# Substitutions in a minibinder against a 4'-phosphopantetheinyl transferase domain-containing protein

The target is a 4'-phosphopantetheinyl transferase domain-containing protein from Flavobacteriaceae, or possibly one domain of it.

Target sequence: MIGNDIVDLKVAAIESNWKRPRFLGKVFSEDEQCRILNSENQSQMVWLLWSMKEAAYKIYVQQNGERFFNPKKLSCELVSKSEGLVTFNGNQYITKSEISDDFINTLAYSEARETTITHHFKIEDNSYKIQSHTAKQKLLKSFSELKKVSIKNLEIKKDKNNVPRLFYKGDEQTDSFSIAHHGFYGGYAISF

Starting binder sequence: MTVEKIVKGLIKEGMADEVSEKDLYNFVKYLKKKYGGGLTKLQYVLEAVDLNIFERYMKLIKQ

A model of the two together, with the target as the first chain:
């Protein structure tokens, strides 16, 4: 299974006050806080570790149909600048991130060998509704091409646990996917 | 998920101890409307602990 998260670092720098007291202690473990505070670019490290938690969380929700509020349950470790591991409740998720001055795009995987299609892109409109619609349409187009079917026969609907699932002519598909957008960036990931 | 369930979850995990429950309820209601119910539970935590969007919301309603 696959999850993703994307962070517009320019927008995050304006909108977030992560330096306020208690923010780091509520979101991050002591080890994660030390990693952030010892980083040359503290803001980039905050959003990298956050994106790892969010991407892994999306896999957990797909697997279990269950949700929780405490981000500290998702323990992040970095293997390199761009690769990491998220651990929760005996589950492990491999993360791979693309880091630039403008964005962080993080993918999480439940399996070491997954066949995937991933895409991230710039969205010129900062409207949440337009961003959400754009990312969804790009995902559905990618599924249409992958399955060699008309996009008109594909839809995304929530299951009984409010987890987004792909349907083809009303039949639930087993494909794993994730969509994310923030600021002027969007992305999706498919595992099949 | 209802606004009430989100608020209770945030309070139970200690993520919103710097604001009144009434202000938290109104803020979560605002976020749910603004984002069309598209936020994850972790994103609600982020918004509750960051408080930057909350402070802008409070200025908008002139509190």
């Amino acid at each position: 299974m696959i999850g993703n998260d994307i962070v517009d670092l320019k927008v995050a720098a304006i909108e977030s006050n992560w330096k306020r007291p208690r923010f780091l202690g509520k979101v991050f473990s002591e080890d994660e806080q030390c990693r952030i505070l010892n980083s040359e670019n503290q803001s980039q490290m905050v959003w990298l570790l956050w994106s790892m938690k969010e991407a892994a969380y999306k896999i957990y929700v797909q697997q279990n149909g269950e949700r929780f509020f405490n981000p500290k349950k998702l323990s992040c470790e970095l293997v390199s600048k761009s690769e990491g591991l998220v651990t929760f409740n005996g589950n492990q998720y491999i993360t791979k991130s693309e880091i630039s001055d403008d964005f962080i795009n993080t993918l999480a995987y439940s399996e070491a060998r997954e066949t995937t299609i991933t895409h991230h892109f710039k969205i010129e409109d900062n409207s949440y509704k337009i961003q959400s619609h754009t990312a969804k349409q790009k995902l559905l187009k990618s599924f249409s091409e992958l399955k060699k079917v008309s996009i008109k026969n594909l839809e995304i609907k929530k299951d009984k646990n409010n987890v987004p699932r792909l349907f083809y002519k009303g039949d639930e598909q087993t494909d794993s996917f994730s969509i994310a957008h923030h600021g002027f960036y969007g992305g999706y990931a498919i595992s099949f | 998920m209802t606004v009430e369930k989100i608020v209770k979850g945030l309070i139970k995990e200690g993520m919103a101890d710097e604001v009144s429950e009434k202000d938290l309820y109104n803020f979560v209601k605002y976020l749910k409307k603004k984002y069309g119910g598209g936020l994850t539970k972790l994103q609600y935590v982020l918004e509750a602990v960051d408080l930057n969007i909350f402070e802008r919301y409070m200025k908008l309603i002139k509190q």

All structures and binding outcomes here are predicted by computation; none is measured.

## Candidate 1: Glu18Arg

Binder Glu18, in a loop, forms salt bridges with target Arg20 and Arg22. What does reversing its charge do?

Result: The substitution is computed to be roughly neutral, so the starting design remains the incumbent, the best so far. Arg18 rests against target Arg22 despite their like charges. A new salt bridge from binder Glu55 to target Arg20 may compensate.

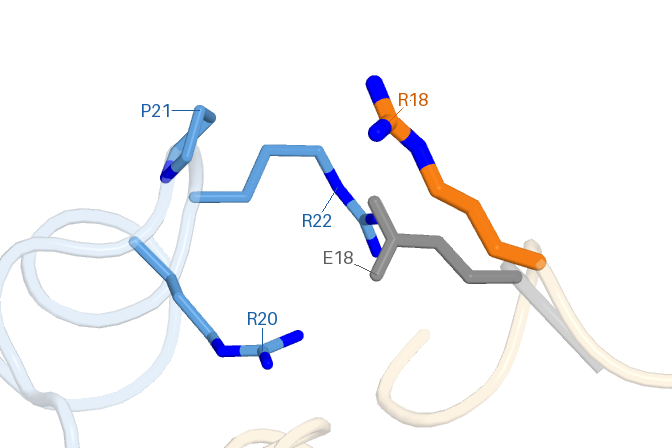
Glu18Arg, with the old side chain gray, the new one orange, and target Arg20, Pro21 and Arg22 blue. Throughout, dashed lines are the polar contacts of just the one model drawn; a bond that most other predictions lack is treated as absent in the text.

## Candidate 2: Ile6Met and Asp17Ala

Ile6, in the binder's first helix, touches target Phe69, while loop residue Asp17 pairs with target Arg22 and Lys26. How do methionine and alanine compare?

Result: The pair is computed to be unfavorable. Met6 only grazes Phe69, and Ala17 cannot form salt bridges. Either loss could be responsible.

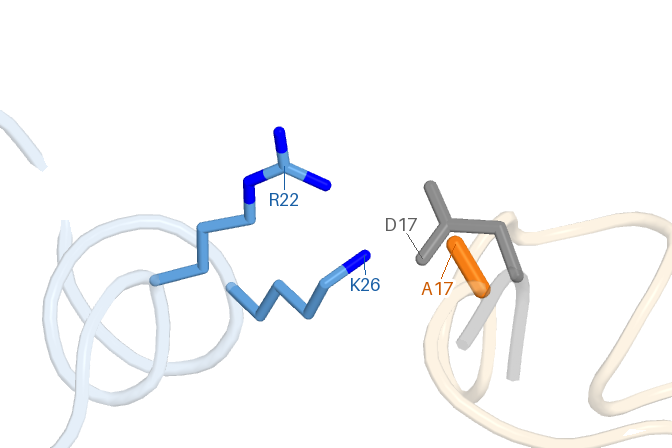
Asp17Ala beside target Arg22 and Lys26.

## Candidate 3: Val19Ile

Binder loop residue Val19 makes no consistent target contact. Does an extra methylene group matter?

Result: Computed to be favorable, Val19Ile joins the incumbent. Ile19 also lacks a lasting target contact, and the small shifts elsewhere do not explain the gain.

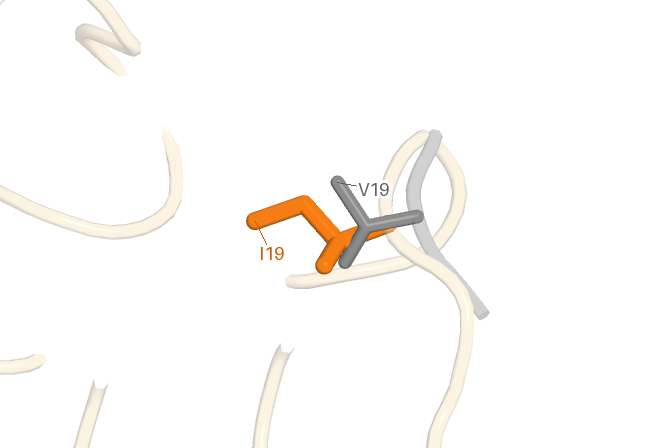
Val19Ile, with no target residue near enough to draw.

## Candidate 4: Glu18Leu

In the incumbent, Glu18 pairs with target Arg20 and touches Arg22. What happens with a hydrophobic side chain?

Result: Leucine is computed to be strongly unfavorable. It still touches Arg22, but the salt bridge disappears, as do the bonds from binder Gly14 and Asp17 to target Lys26. Since arginine is tolerated, polarity probably matters more here than negative charge.

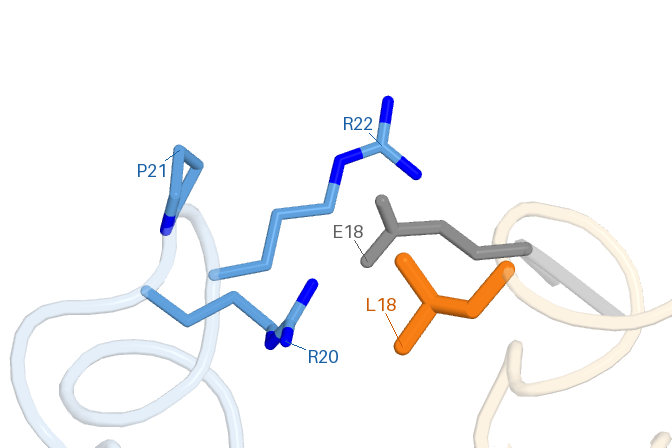
Glu18Leu beside target Arg20, Pro21 and Arg22.

## Candidate 5: Gly14Trp and Asn52Phe

The backbone of binder Gly14 hydrogen-bonds to target Lys26, and Asn52, in the binder's fourth helix, meets target Glu15 and Ser16. What do two aromatic residues do?

Result: Together they are computed to be strongly unfavorable, and the binder cannot be placed reliably. Tryptophan may distort the glycine's loop, though neither substitution is isolated.

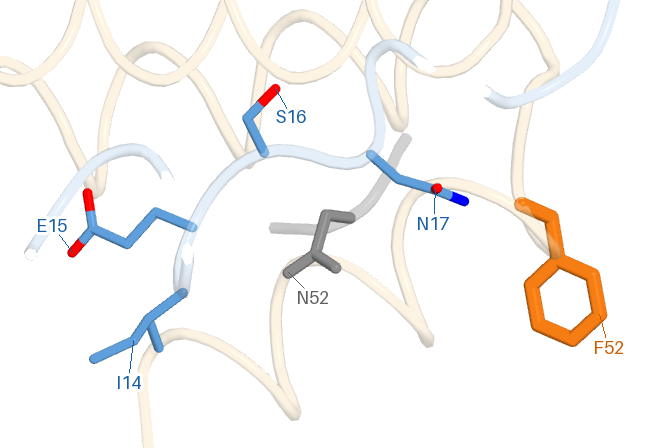
Asn52Phe laid onto the incumbent's pose, near target Ile14, Glu15, Ser16 and Asn17.

## Candidate 6: Lys41Pro and Asn52Leu

Lys41, in the binder's third helix, touches target Arg67, Phe68 and Phe69; binder Asn52 touches target Glu15 and Ser16. How do proline and leucine fare?

Result: This candidate is computed to be favorable and becomes the incumbent. Pro41 contacts target Tyr57, Arg67 and Phe69, Leu52 keeps the asparagine's partners, and binder Glu13 gains a salt bridge to target Lys73. Proline may suit the start of the helix while removing a positive charge near Arg67, but the credit could belong to either substitution.

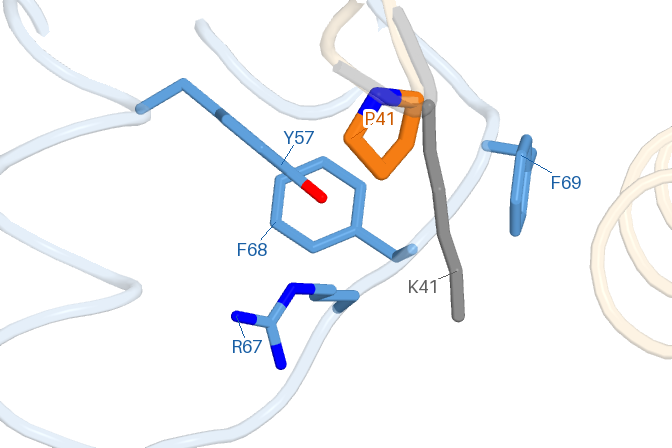
Lys41Pro among target Tyr57, Arg67, Phe68 and Phe69.

## Candidate 7: Gly14Asp

Binder Gly14 reaches target Lys26 through its backbone. What does adding an acidic side chain do?

Result: The change is computed to be strongly unfavorable, leaving no dependable binding pose. Both replacements tried here fit the idea that this loop needs a backbone shape that glycine adopts most easily.

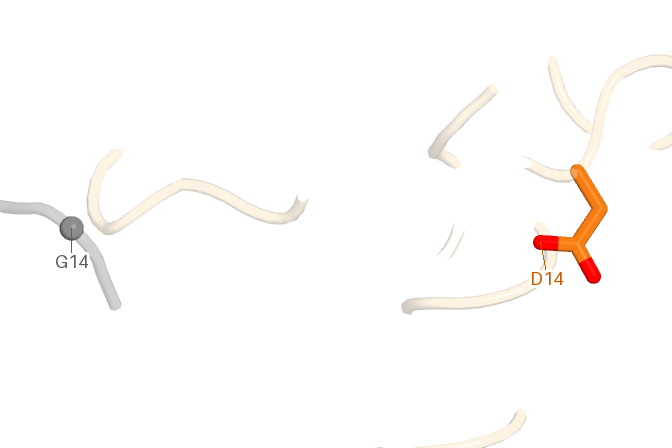
Gly14Asp laid onto the incumbent's pose, with no target residue near enough to draw.

## Candidate 8: Leu46Glu and Leu52Phe

Leu46, in the binder's third helix, lies against target Phe23, Trp47 and Trp50; binder Leu52 meets target Glu15 and Ser16. What follows from glutamate and phenylalanine?

Result: The combination is computed to be strongly unfavorable. Glu46 stays among the same aromatic rings, where burying a charge is probably costly. Phe52 makes no lasting target contact.

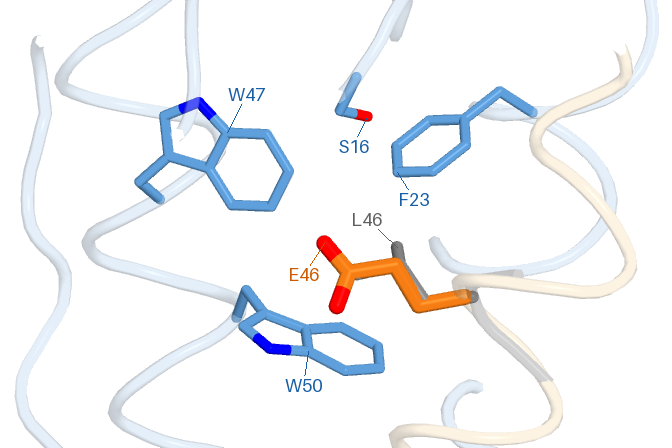
Leu46Glu with target Ser16, Phe23, Trp47 and Trp50.

## Candidate 9: Leu42Tyr and Asp50Ser

In the binder's third helix, Leu42 contacts target Trp50, Glu54, Tyr57 and Pro71, while Asp50 hydrogen-bonds to target Ser16 and the Asn17 backbone. What if the first grows and the second shrinks?

Result: This is computed to be strongly unfavorable. Tyr42 reaches more of the target, including Phe68, Leu74 and the Asn70 backbone, but Ser50 loses the Ser16 bond. Crowding by tyrosine, the missing bond or both may outweigh the added contacts.

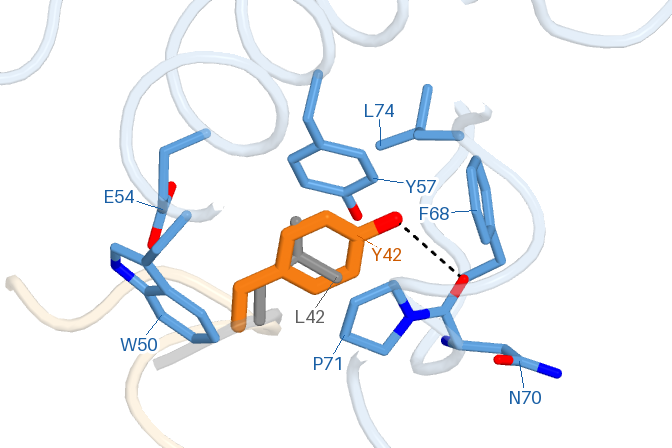
Leu42Tyr with target Trp50, Tyr57, Phe68, Asn70 and their neighbors.

## Candidate 10: Leu46Thr and Leu52Phe

Binder Leu46 faces target Phe23, Trp47 and Trp50, and binder Leu52 faces target Glu15 and Ser16. What if threonine accompanies Phe52?

Result: The computed effect is about neutral, and the incumbent stays. Thr46 keeps Phe23 and Trp50, while Phe52 spans target Ile14 through Asn17. Only position 46 differs from candidate 8, which points to glutamate as the problem there.

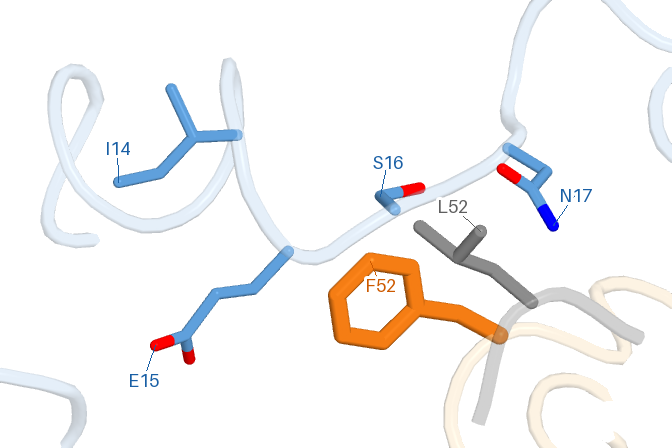
Leu52Phe along target Ile14, Glu15, Ser16 and Asn17.

## Candidate 11: Met1Tyr and Leu10Ser

Binder Met1 touches target Arg67 and Phe69, and Leu10, in the binder's first helix, also meets Phe69. How do tyrosine and serine compare?

Result: They are computed to make little difference and are not retained. Tyr1 keeps both partners, while Ser10 only brushes Phe69. A new contact between that ring and binder Leu42 may offset the loss.

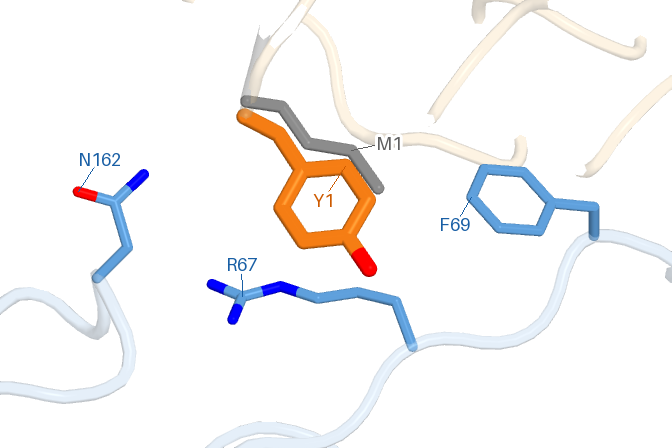
Met1Tyr near target Arg67, Phe69 and Asn162.

## Candidate 12: Thr40Tyr and Asp50Gln

Binder loop residue Thr40 hydrogen-bonds to target Glu54, as binder Asp50 does to target Ser16 and Asn17. What do longer side chains do?

Result: The pair is computed to be strongly unfavorable. Tyr40 trades its bond for contacts with target Tyr57 and Lys58; Gln50 holds Ser16 but loses Asn17. Short polar side chains may fit better at either site.

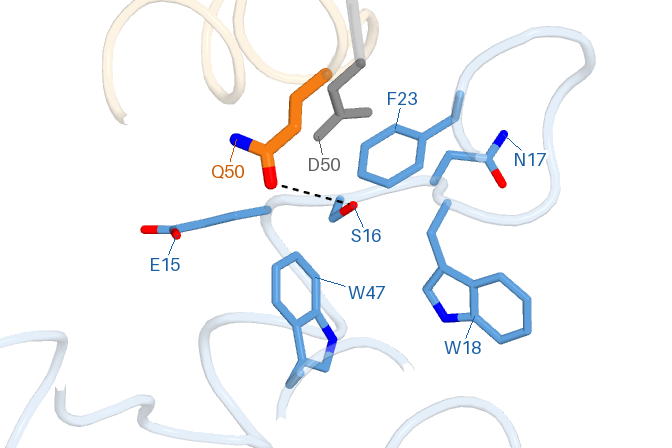
Asp50Gln with target Ser16, Asn17, Phe23 and their neighbors.

## Candidate 13: Asp50Phe

Besides bonding to target Ser16 and Asn17, binder Asp50 touches target Phe23. How does an aromatic ring fare there?

Result: This single substitution is computed to be strongly unfavorable. Phe50 touches Ser16 and Phe23, but both hydrogen bonds vanish and the binder shifts. Aspartate probably helps fix the pose, consistent with serine and glutamine each keeping only part of its bonding.

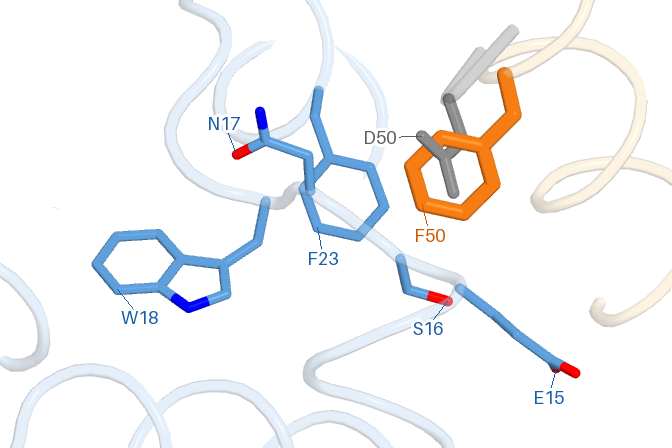
Asp50Phe near target Glu15, Ser16, Asn17, Trp18 and Phe23.

## Candidate 14: Lys34Gly

Lys34, in the binder's second helix, only grazes target Tyr128. What does removing its side chain do?

Result: Glycine is computed to be strongly unfavorable, and the binder's placement becomes uncertain. So slight a contact cannot readily explain this; glycine more likely destabilizes the helix.

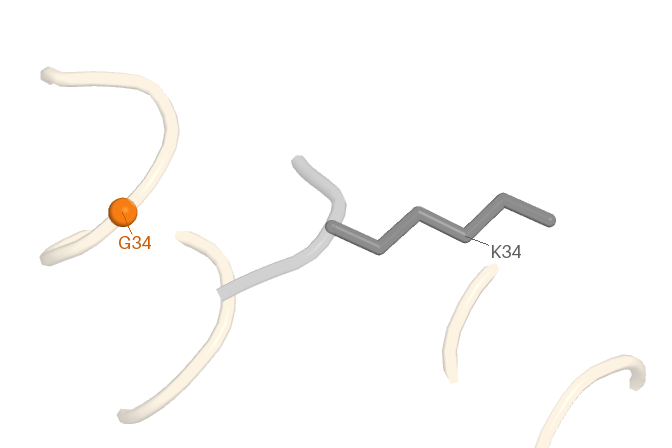
Lys34Gly laid onto the incumbent's pose, with no target residue near enough to draw.

## Candidate 15: Ile53Ser and Arg56Lys

In the binder's fourth helix, Ile53 brushes target Glu15 and Arg56 hydrogen-bonds to the backbone of target Ile14. What changes with serine and lysine?

Result: With the pair computed to be roughly neutral, the incumbent stands. Neither new residue consistently reaches the target, suggesting that these contacts are dispensable.

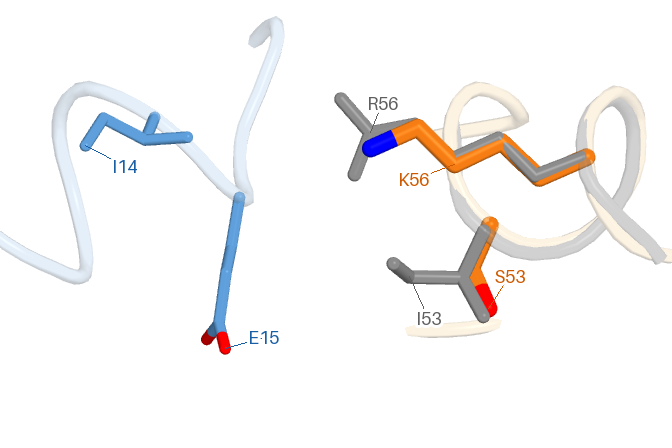
Arg56Lys and Ile53Ser near target Ile14 and Glu15.

## Candidate 16: Glu18Ile and Leu42Met

Binder Glu18 pairs with target Arg20, and binder Leu42 sits among target Trp50, Glu54, Tyr57 and Pro71. How do isoleucine and methionine fare?

Result: The candidate is computed to be unfavorable. Met42 additionally reaches target Lys53 and Leu74, while Ile18 touches target Arg22 and loses the salt bridge. The resemblance to Glu18Leu makes position 18 a suspect, without clearing Met42.

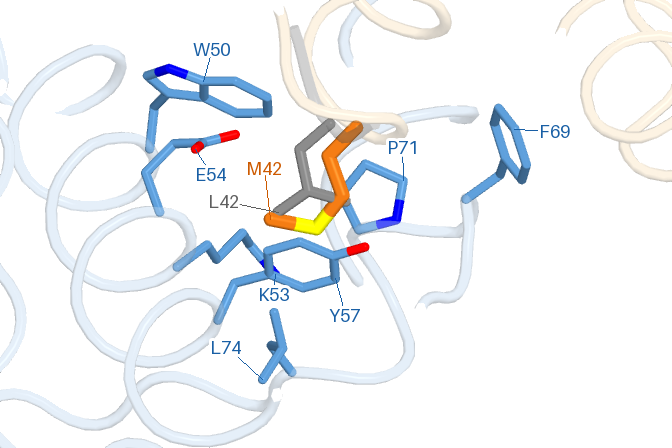
Leu42Met with target Trp50, Lys53, Tyr57, Leu74 and their neighbors.

## Candidate 17: Pro41Leu and Leu42Glu

Binder Pro41 meets target Tyr57, Arg67 and Phe69; its neighbor Leu42 meets target Trp50, Glu54, Tyr57 and Pro71. What do leucine and glutamate bring?

Result: The outcome is computed to be strongly unfavorable, with no trustworthy pose. Glu42 would put a negative charge in a largely hydrophobic site beside target Glu54, a plausible cause, although losing proline may contribute.

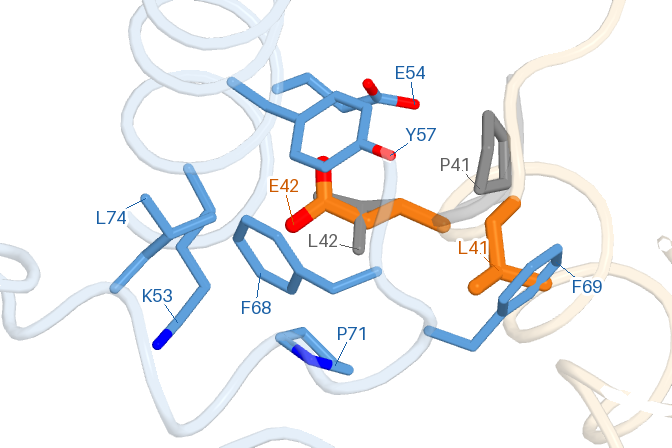
Leu42Glu and Pro41Leu laid onto the incumbent's pose, with target Glu54, Tyr57, Phe69, Pro71 and their neighbors.

## Candidate 18: Gln43Val and Val45Ala

In the binder's third helix, Gln43 contacts target Glu54, and Val45 contacts target Phe69 and Pro71. What happens when both shrink?

Result: The pair is computed to be favorable and enters the incumbent. Val43 only skims target Trp50 and Glu54, as Ala45 does Phe69 and Pro71. Binder Glu13 now touches target Phe68 and hydrogen-bonds to the backbone of Phe69 and Asn70. Less bulk may let the binder settle against this target loop, though the two effects cannot be separated.

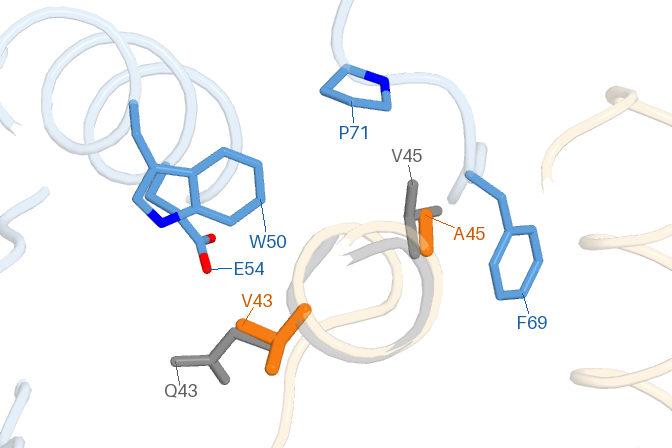
Val45Ala and Gln43Val with target Trp50, Glu54, Phe69 and Pro71.

## Val19Ile, Lys41Pro, Gln43Val, Val45Ala and Asn52Leu together

Candidate 18 is the best design overall. Relative to the start, its combined substitutions are computed to be strongly favorable, and its interface is predicted with confidence.

Final binder sequence: MTVEKIVKGLIKEGMADEISEKDLYNFVKYLKKKYGGGLTPLVYALEAVDLLIFERYMKLIKQ

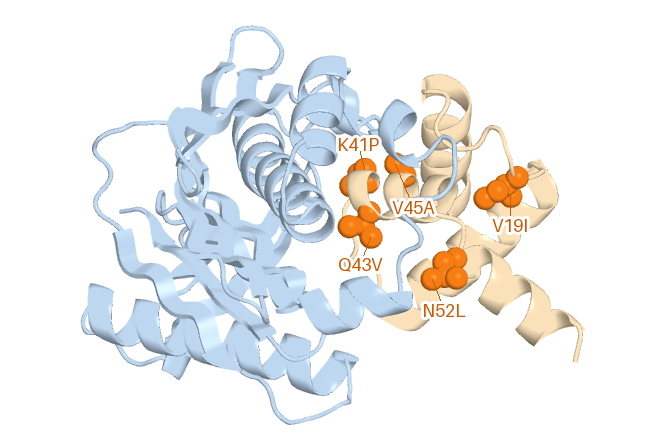
The final complex, with the target pale blue, the binder pale orange and side chains that differ from the start as orange spheres.

## What this target wants from a binder

The predictions favor a third helix that presents uncharged side chains to the target's aromatic surface: Leu42 against target Trp50, Tyr57 and Pro71, and Leu46 against target Phe23, Trp47 and Trp50. Nearby, they favor Pro41 together with Leu52 in the next helix, and the compact pair Val43 and Ala45.

Short polar residues flank this patch. Binder Asp50 bonds to target Ser16 and Asn17, and binder Thr40, whose importance is less certain, to target Glu54. Facing target Arg20, Arg22 and Lys26, the predictions favor a binder loop with Gly14, a charged residue at 18 and possibly Asp17, plus Ile19 despite its lack of steady target contact.

They disfavor replacing binder Gly14 or Asp50, a hydrophobic residue at 18, glycine at 34, and glutamate at 46 and probably 42. Extra contacts from larger side chains do not by themselves improve predicted binding.